# Swapping side chains on a minibinder for a ribose ABC transporter

How does a helical protein grip a surface built largely from loops? This site, on a ribose ABC transporter protein from Geminicoccaceae, mixes aromatic rings with polar backbone groups and charges of both signs. Burying a ring is generally favorable, but a polar group stripped of its water needs a new partner.

The target, which may be one domain of the protein: MLIGLDPLLSGDLLRHLRLMGHGDALCIADSNFPGRSTAERAGGAFVEVAADAEAVGRAILSVLPLDSFVAYPVVRMEPIGRPDEMTAAHAAFARMVEDVAGPGWAMGGLERYAFYEAALRCRLVVATLARGAYANFILTKGVVGPDGAVVRAVP

The starting binder, with 66 residues and three helices: DDAAIRAADASVEVLARYYIEQGEAGEFEDIIRRLRDDQAAIDRRLDRFFDRALERFRRLVAESRQ

This is the structural model for those sequences.
Amino acid sequence: MLIGLDPLLSGDLLRHLRLMGHGDALCIADSNFPGRSTAERAGGAFVEVAADAEAVGRAILSVLPLDSFVAYPVVRMEPIGRPDEMTAAHAAFARMVEDVAGPGWAMGGLERYAFYEAALRCRLVVATLARGAYANFILTKGVVGPDGAVVRAVP
Amino acid sequence: DDAAIRAADASVEVLARYYIEQGEAGEFEDIIRRLRDDQAAIDRRLDRFFDRALERFRRLVAESRQ
């Protein structure tokens, strides 16, 4: 254990988060998502975390800056045929993002197969124990400036 | 979703200045192009946003050489 770090941040997870550059993405995957094969085809890393998607997202965003250059640095997998629906898991994740990273970080959506295609471009897939349908998310890494703050326009 | 695009637009100059000050303008241009490909499936308006952001960035780079 390290002082000031969420217990879910293993050495392996921290290593992969630190190795991501600006604009690289990671996928937080539910228990039904083909995370290992997706990471292998992407040529990226695969890490398993024994927690729900919200808790894993909270741990990651406690150290990972979101990208202010994109409109949707957080993206959910849309329920099939229902692009505007926010499941309970989606809503909980969005509230967590605001709690941890502050306001102004919008969540977008991708249709299921477009989500799979986007996941093939991720540097890291983090498998979770989430059982809720469509509890899959993609996060895009931003920039930390010399003052230790996320580089963004003030809201 | 208009608010999301406006927020990203407002950050373009802050990020552009950061990369120019680091001497890494070419790296940011490559990042802009990659992000355009990644984000286009979410909202078609994002194609125009990235095209304008790239053009703005190139102007800021040119201005920084004067």

All structures and changes in binding described here come from computation, not experiment.

At the start, all three helices gather around the target loop running from S68 to Y72. Helix 1 also reaches target H22, V143 and V151 to A153, while helix 2 forms salt bridges with target D24 and R121. A script chooses the swaps, and each mutant is built from and compared with the best design so far, the incumbent. Swaps always refer to binder residues.

## V14D and R34H

Q: What happens when V14D adds an acid and R34H replaces an arginine?

A: The pair is predicted to be strongly deleterious, and the starting design stays. Binder V14 rests against target R152 and A153, while binder R34 pairs with target D24 and hydrogen bonds to the backbone of target H22 and G23. A shorter, mostly uncharged histidine probably cannot do the same, but the mutant has no reliable bound model and either swap could be responsible.

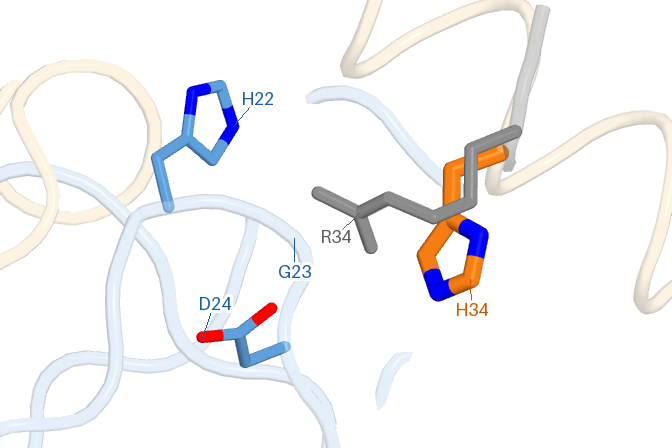
R34H overlaid on the incumbent's pose, with the old side chain gray, the new one orange, and target H22, G23 and D24 blue. Here and below, any dashes link polar atoms that lie close in one sampled model; a bond that most other predictions lack is treated as absent in the text.

## I5V and S11E

Q: How do I5V and S11E fare in helix 1?

A: They are predicted to be deleterious and are dropped. Binder I5 only grazes target A71, whereas binder S11 touches target S68 and hydrogen bonds to the backbone of target A153. Glutamate may fit poorly in the serine's place, though the mutant's placement is uncertain and the swaps cannot be separated.

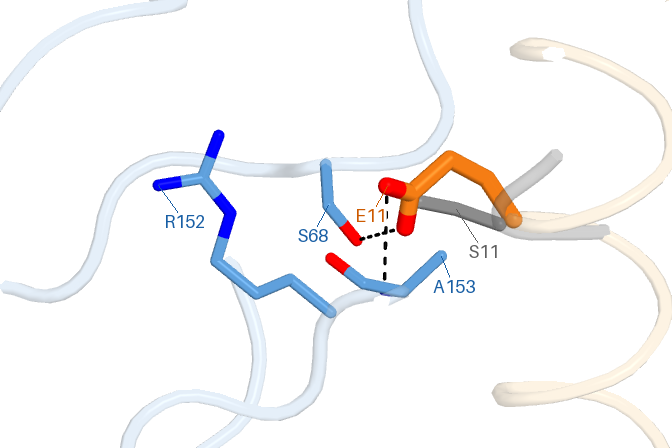
S11E beside target S68, R152 and A153.

## L35T and S64A

Q: What comes of pairing L35T with S64A?

A: The predicted effect is neutral, so the incumbent stands. Binder L35 touches target G23, F69 and V70, and threonine keeps only the glycine contact. Binder position 64 has no lasting contact either way. New hydrogen bonds from binder Q39 to the backbone of target A71 and Y72 may offset the lost packing.

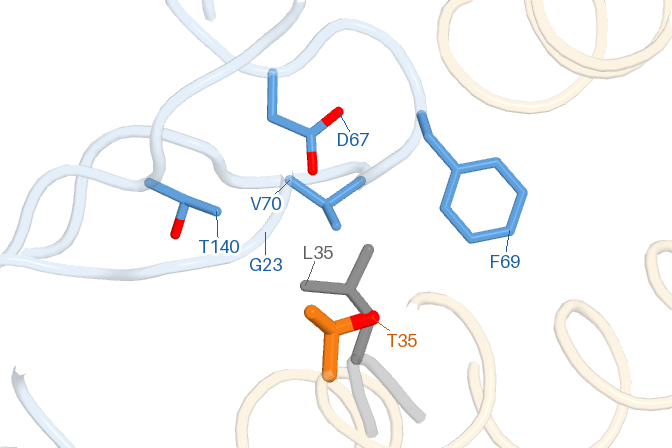
L35T with target G23, F69 and V70.

## A4P

Q: What does A4P do near the start of helix 1?

A: This swap is predicted to be beneficial, and the mutant becomes the incumbent. Proline keeps alanine's contacts with target A71 and Y72 and adds target A106, while binder Q39 gains a hydrogen bond to the backbone of target Y72. Proline is often tolerated in a helix's first turn, where its ring plausibly adds packing at little cost.

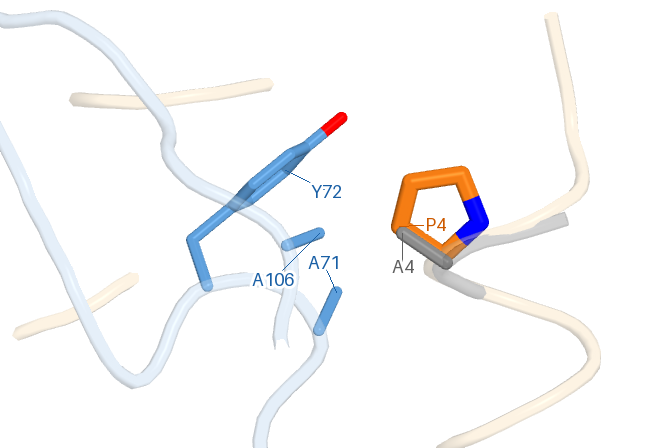
A4P with target A71, Y72 and A106.

## D37R and I42V

Q: What if D37R reverses a charge while I42V trims a side chain?

A: Together they are predicted to be beneficial, and both carry forward. Binder V42 retains isoleucine's contacts with target Y72 and L110 and adds target V75 and G108, perhaps because a smaller residue lets the helix settle closer. Binder R37 lies against target R121, which the aspartate hardly reaches. That brings like charges together, so charge pairing does not explain the gain.

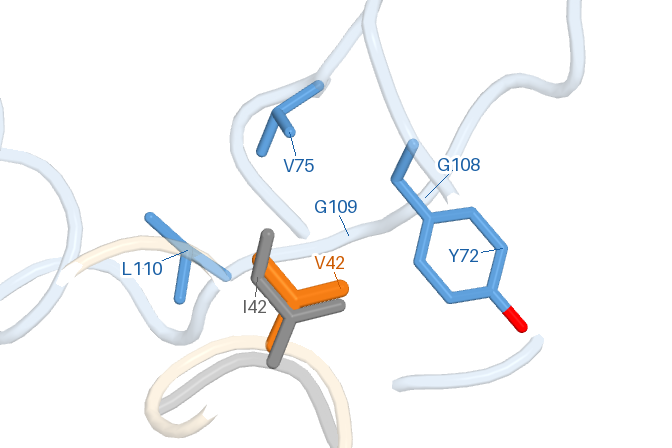
I42V among target Y72, V75, G108 and L110.

## Y19T

Q: How does the binder respond when Y19T removes an aromatic ring?

A: The prediction is strongly deleterious, and tyrosine stays. Binder Y19 both leans on target H22 and hydrogen bonds to it. Threonine is probably too short to reach, a loss that seems to matter in this incumbent, although no dependable pose emerges to confirm it.

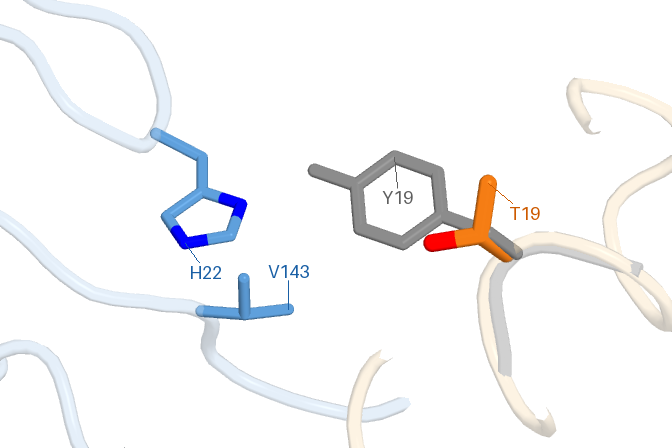
Y19T overlaid on the incumbent's pose, near target H22 and V143.

## Y18F and R34Y

Q: Where do Y18F and R34Y take the design?

A: They are predicted to be strongly deleterious, and neither is kept. Binder Y18 covers target V143 and V151, and binder R34 supplies the salt bridge to target D24. The mutant cannot be placed with confidence. Both mutants that replace this arginine fare badly, suggesting that its charge matters, but each carries a second swap.

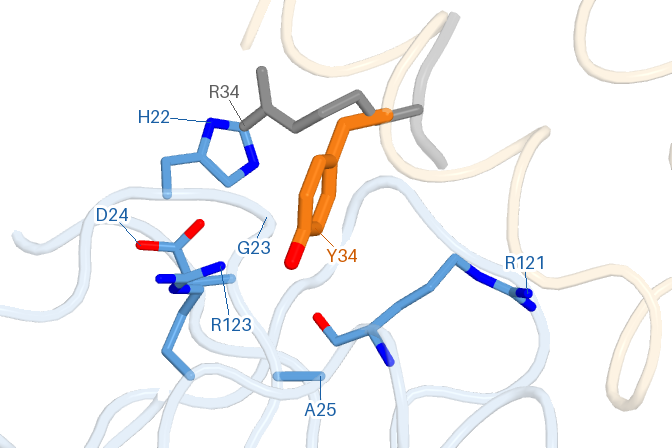
R34Y overlaid on the incumbent's pose, near target H22, G23 and D24.

## L35S and F50Y

Q: What follows when L35S and F50Y each introduce a hydroxyl?

A: A strongly deleterious effect is predicted, leaving the incumbent in place. Binder L35 and F50 both press on target F69, and the leucine also meets target G23 and V70. Serine may strip away too much nonpolar surface, even though threonine is tolerated in an earlier mutant. Without a trustworthy pose, the cause remains open.

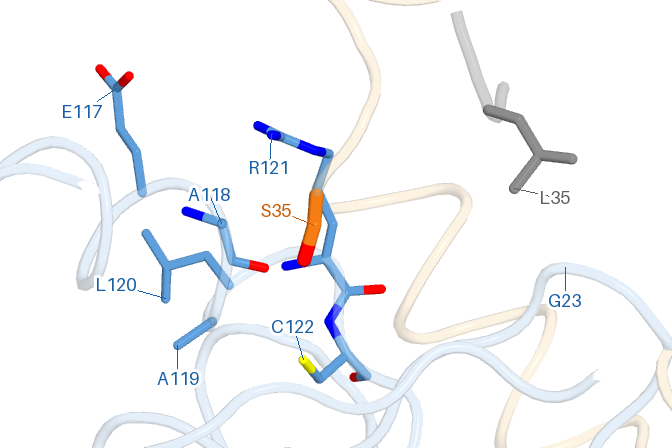
L35S overlaid on the incumbent's pose, with target G23 and E117 through C122.

## L15H

Q: How does L15H, a polar ring in place of leucine, play out?

A: It is predicted to be beneficial and joins the incumbent. Histidine keeps leucine's contacts with target F69 and V151 and trades target V143 for S68. Binder V14 also picks up target V151. A flat, polar ring may suit this boundary between a hydroxyl and nonpolar side chains.

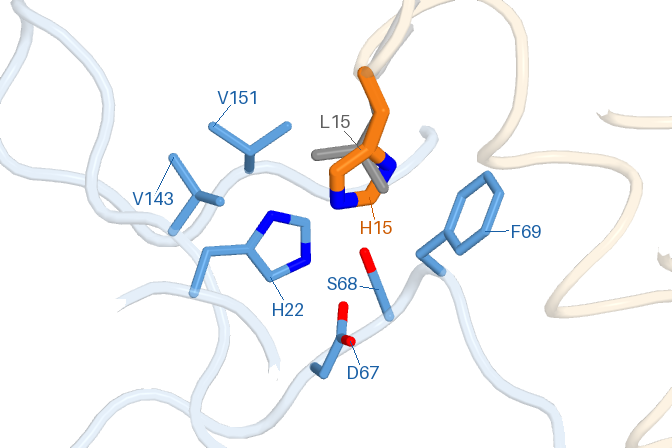
L15H with target S68, F69, V143 and V151.

## S11Y

Q: What is the effect of enlarging a serine with S11Y?

A: The swap is predicted to be strongly deleterious and is discarded. Tyrosine still touches target S68, adds target F69 and hydrogen bonds to target H22. However, the serine's bond to the backbone of target A153 disappears, and binder P4 loses target A71, Y72 and A106. The bulky ring seems to make its own contacts by displacing the start of helix 1.

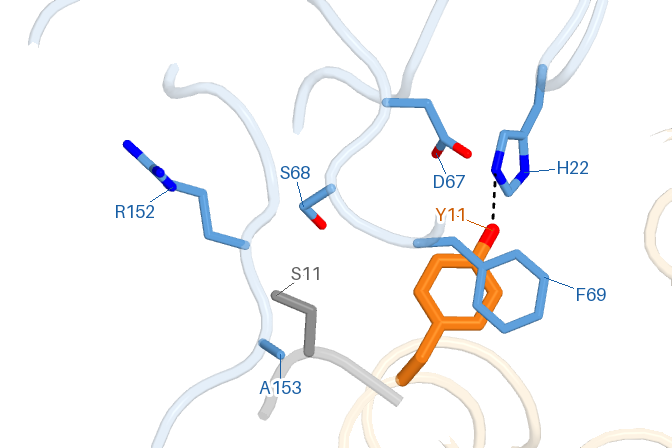
S11Y with target H22, S68, F69 and A153.

## Q39I

Q: What happens when Q39I exchanges an amide for a hydrocarbon?

A: Isoleucine is predicted to be strongly deleterious, so glutamine remains. Binder Q39 lies against target V70 and Y72 and hydrogen bonds to the backbone of target A71 and Y72. An isoleucine side chain cannot make those bonds, a likely reason that this mutant finds no convincing pose.

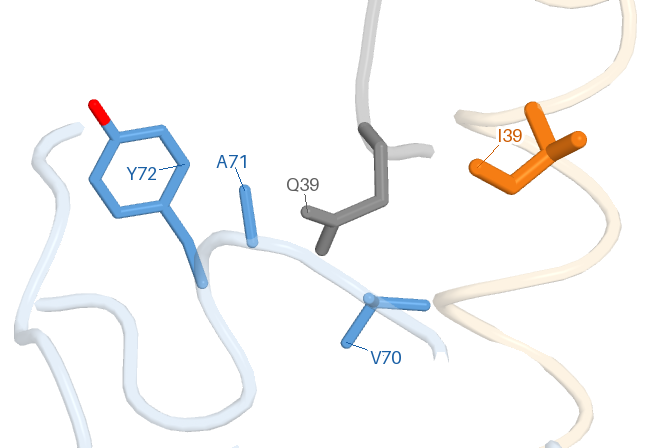
Q39I overlaid on the incumbent's pose, with target V70, A71 and Y72.

## Y19T alongside H15

Q: How does Y19T fare now that the binder carries H15?

A: This time it is predicted to be neutral, and the incumbent keeps Y19. Threonine gives up the contacts with target H22, but binder H15 gains hydrogen bonds to target S68 and the backbone of target F69. Only L15H separates the two Y19T mutants, so histidine appears to make the tyrosine dispensable.

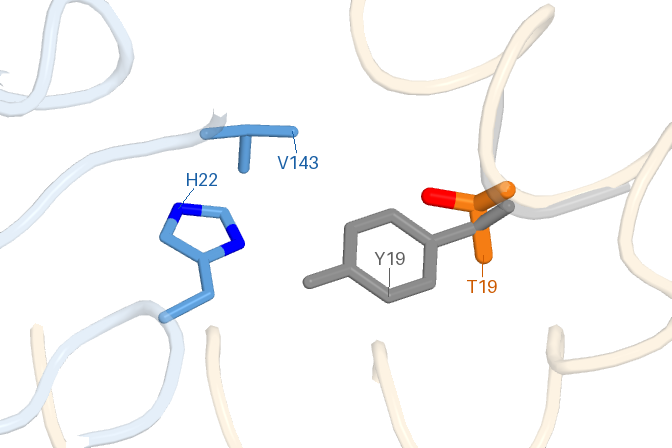
Y19T with target H22 and V143.

## H15L and Y18L

Q: What do two leucines, from H15L and Y18L, do to helix 1?

A: The combination is predicted to be strongly deleterious and is set aside. In the incumbent, binder H15 meets target S68, F69 and V151, and binder Y18 meets target V143. The mutant's contacts cannot be read reliably. Undoing L15H plausibly costs something, but the share due to Y18L is unknown.

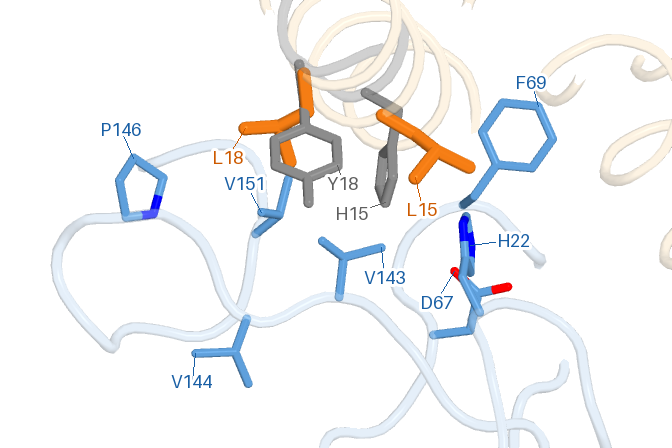
H15L and Y18L overlaid on the incumbent's pose, with target F69, V143 and V151.

## R37L

Q: What results when R37L removes a positive charge from helix 2?

A: The predicted result is strongly deleterious, and arginine stays. Binder R37 lies alongside target R121 despite their like charges, and leucine yields no credible complex. Arginines can stack their flat ends together, which might apply here, but the contacts do not explain a loss this large.

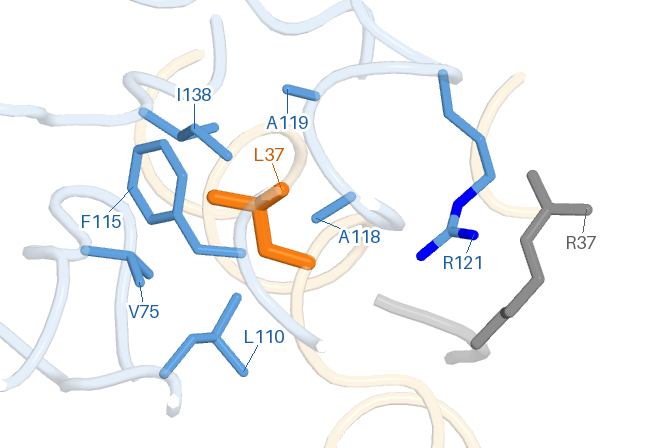
R37L overlaid on the incumbent's pose, with target F115, A118 and R121.

## D1N and Y18L

Q: What about Y18L with D1N as its partner?

A: This pair is predicted to be beneficial and makes a new incumbent. Binder position 1 has no persistent target contact before or after. Binder L18 only brushes target V143, P146 and V151, where tyrosine rests on V143. The contacts offer no clear reason for the gain, though leucine is evidently acceptable in this binder, which retains H15.

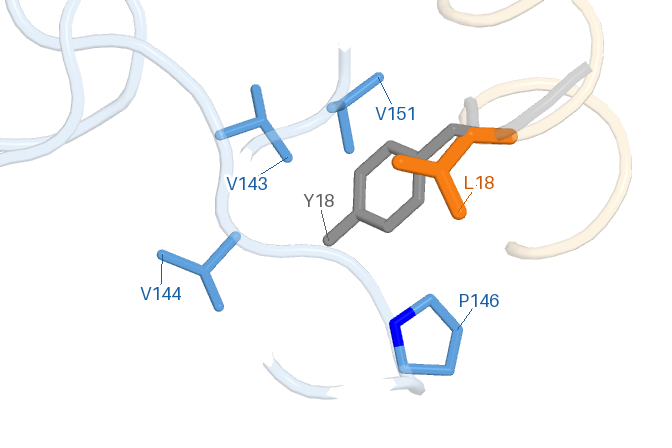
Y18L with target V143, P146 and V151.

## V12F and F50Y

Q: How does the design respond to V12F together with F50Y?

A: The swaps are predicted to be beneficial as a pair, and both are kept. Both positions still contact target F69, which binder A8 and F49 now also touch, although binder I32 lets go. Binder Y50 adds hydrogen bonds to the backbone of target F69 and A71. Neither swap can claim the credit alone, but the result points suspicion toward L35S in the earlier F50Y mutant.

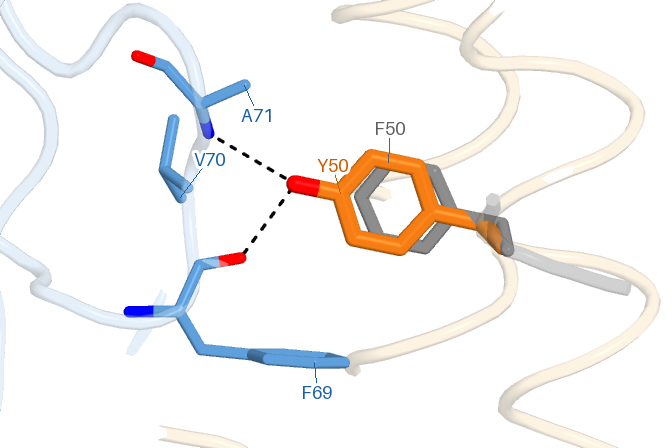
F50Y with target F69, V70 and A71.

## F12M and R45V

Q: What do F12M and R45V do together?

A: They are predicted to be strongly deleterious, and the incumbent holds. Binder M12 still touches target F69, while binder V45 loses the arginine's faint contact with target Y72. Binder S11 and H15 rearrange around target S68, and binder A8 leaves target A71. Helix 1 may sit differently, but these modest changes do not fully account for the drop.

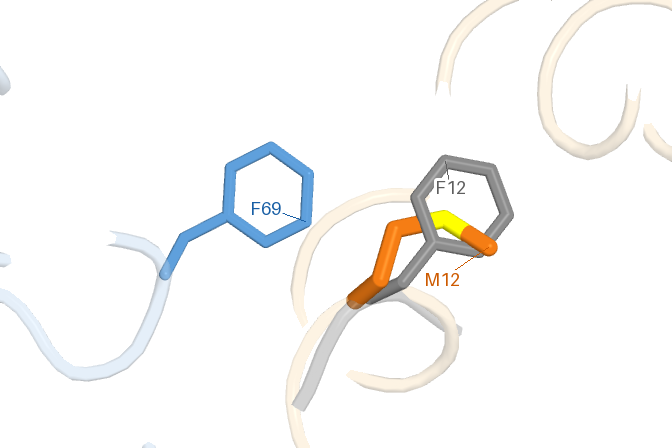
F12M beside target F69.

## The resulting design

The best design overall is the V12F and F50Y mutant, which also carries D1N, A4P, L15H, Y18L, D37R and I42V. It is predicted to be far better than the start, with a confidently modelled interface.

Its sequence: NDAPIRAADASFEVHARLYIEQGEAGEFEDIIRRLRRDQAAVDRRLDRFYDRALERFRRLVAESRQ

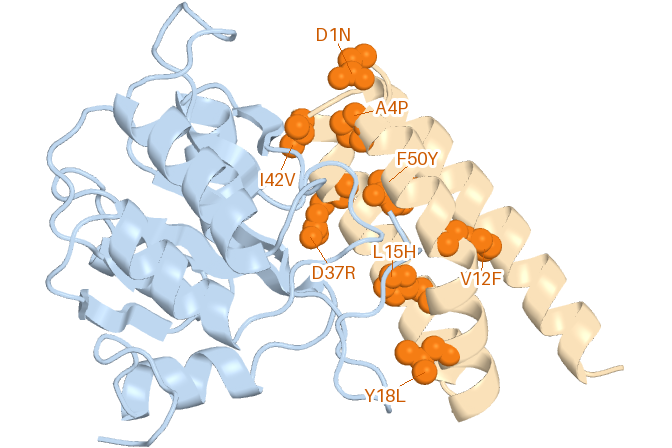
The final complex, with the target pale blue, the binder pale orange and side chains that differ from the start as orange spheres.

## What this target wants

The predictions favor surrounding target F69 with rings and nonpolar side chains, here binder F12, H15, F28, L35, F49 and Y50, while giving that loop's backbone hydrogen bond partners through binder Q39 and Y50. Compact residues, binder P4 and V42, suit the surface around target Y72.

Toward the edges, the favored design keeps a small polar residue at binder position 11, salt bridges from binder R34 to target D24 and from binder D38 to target R121, and arginine at binder position 37. Binder Y19 engages target H22, though it matters less once binder H15 is present.

The predictions argue against a bulky ring at binder position 11, isoleucine at 39 and leucine at 37. Paired swaps also cast doubt on replacing binder R34 or F12, or shrinking binder L35 to serine. Above all, they favor judging each swap alongside its neighbors, since the same change can be costly in one design and neutral in another.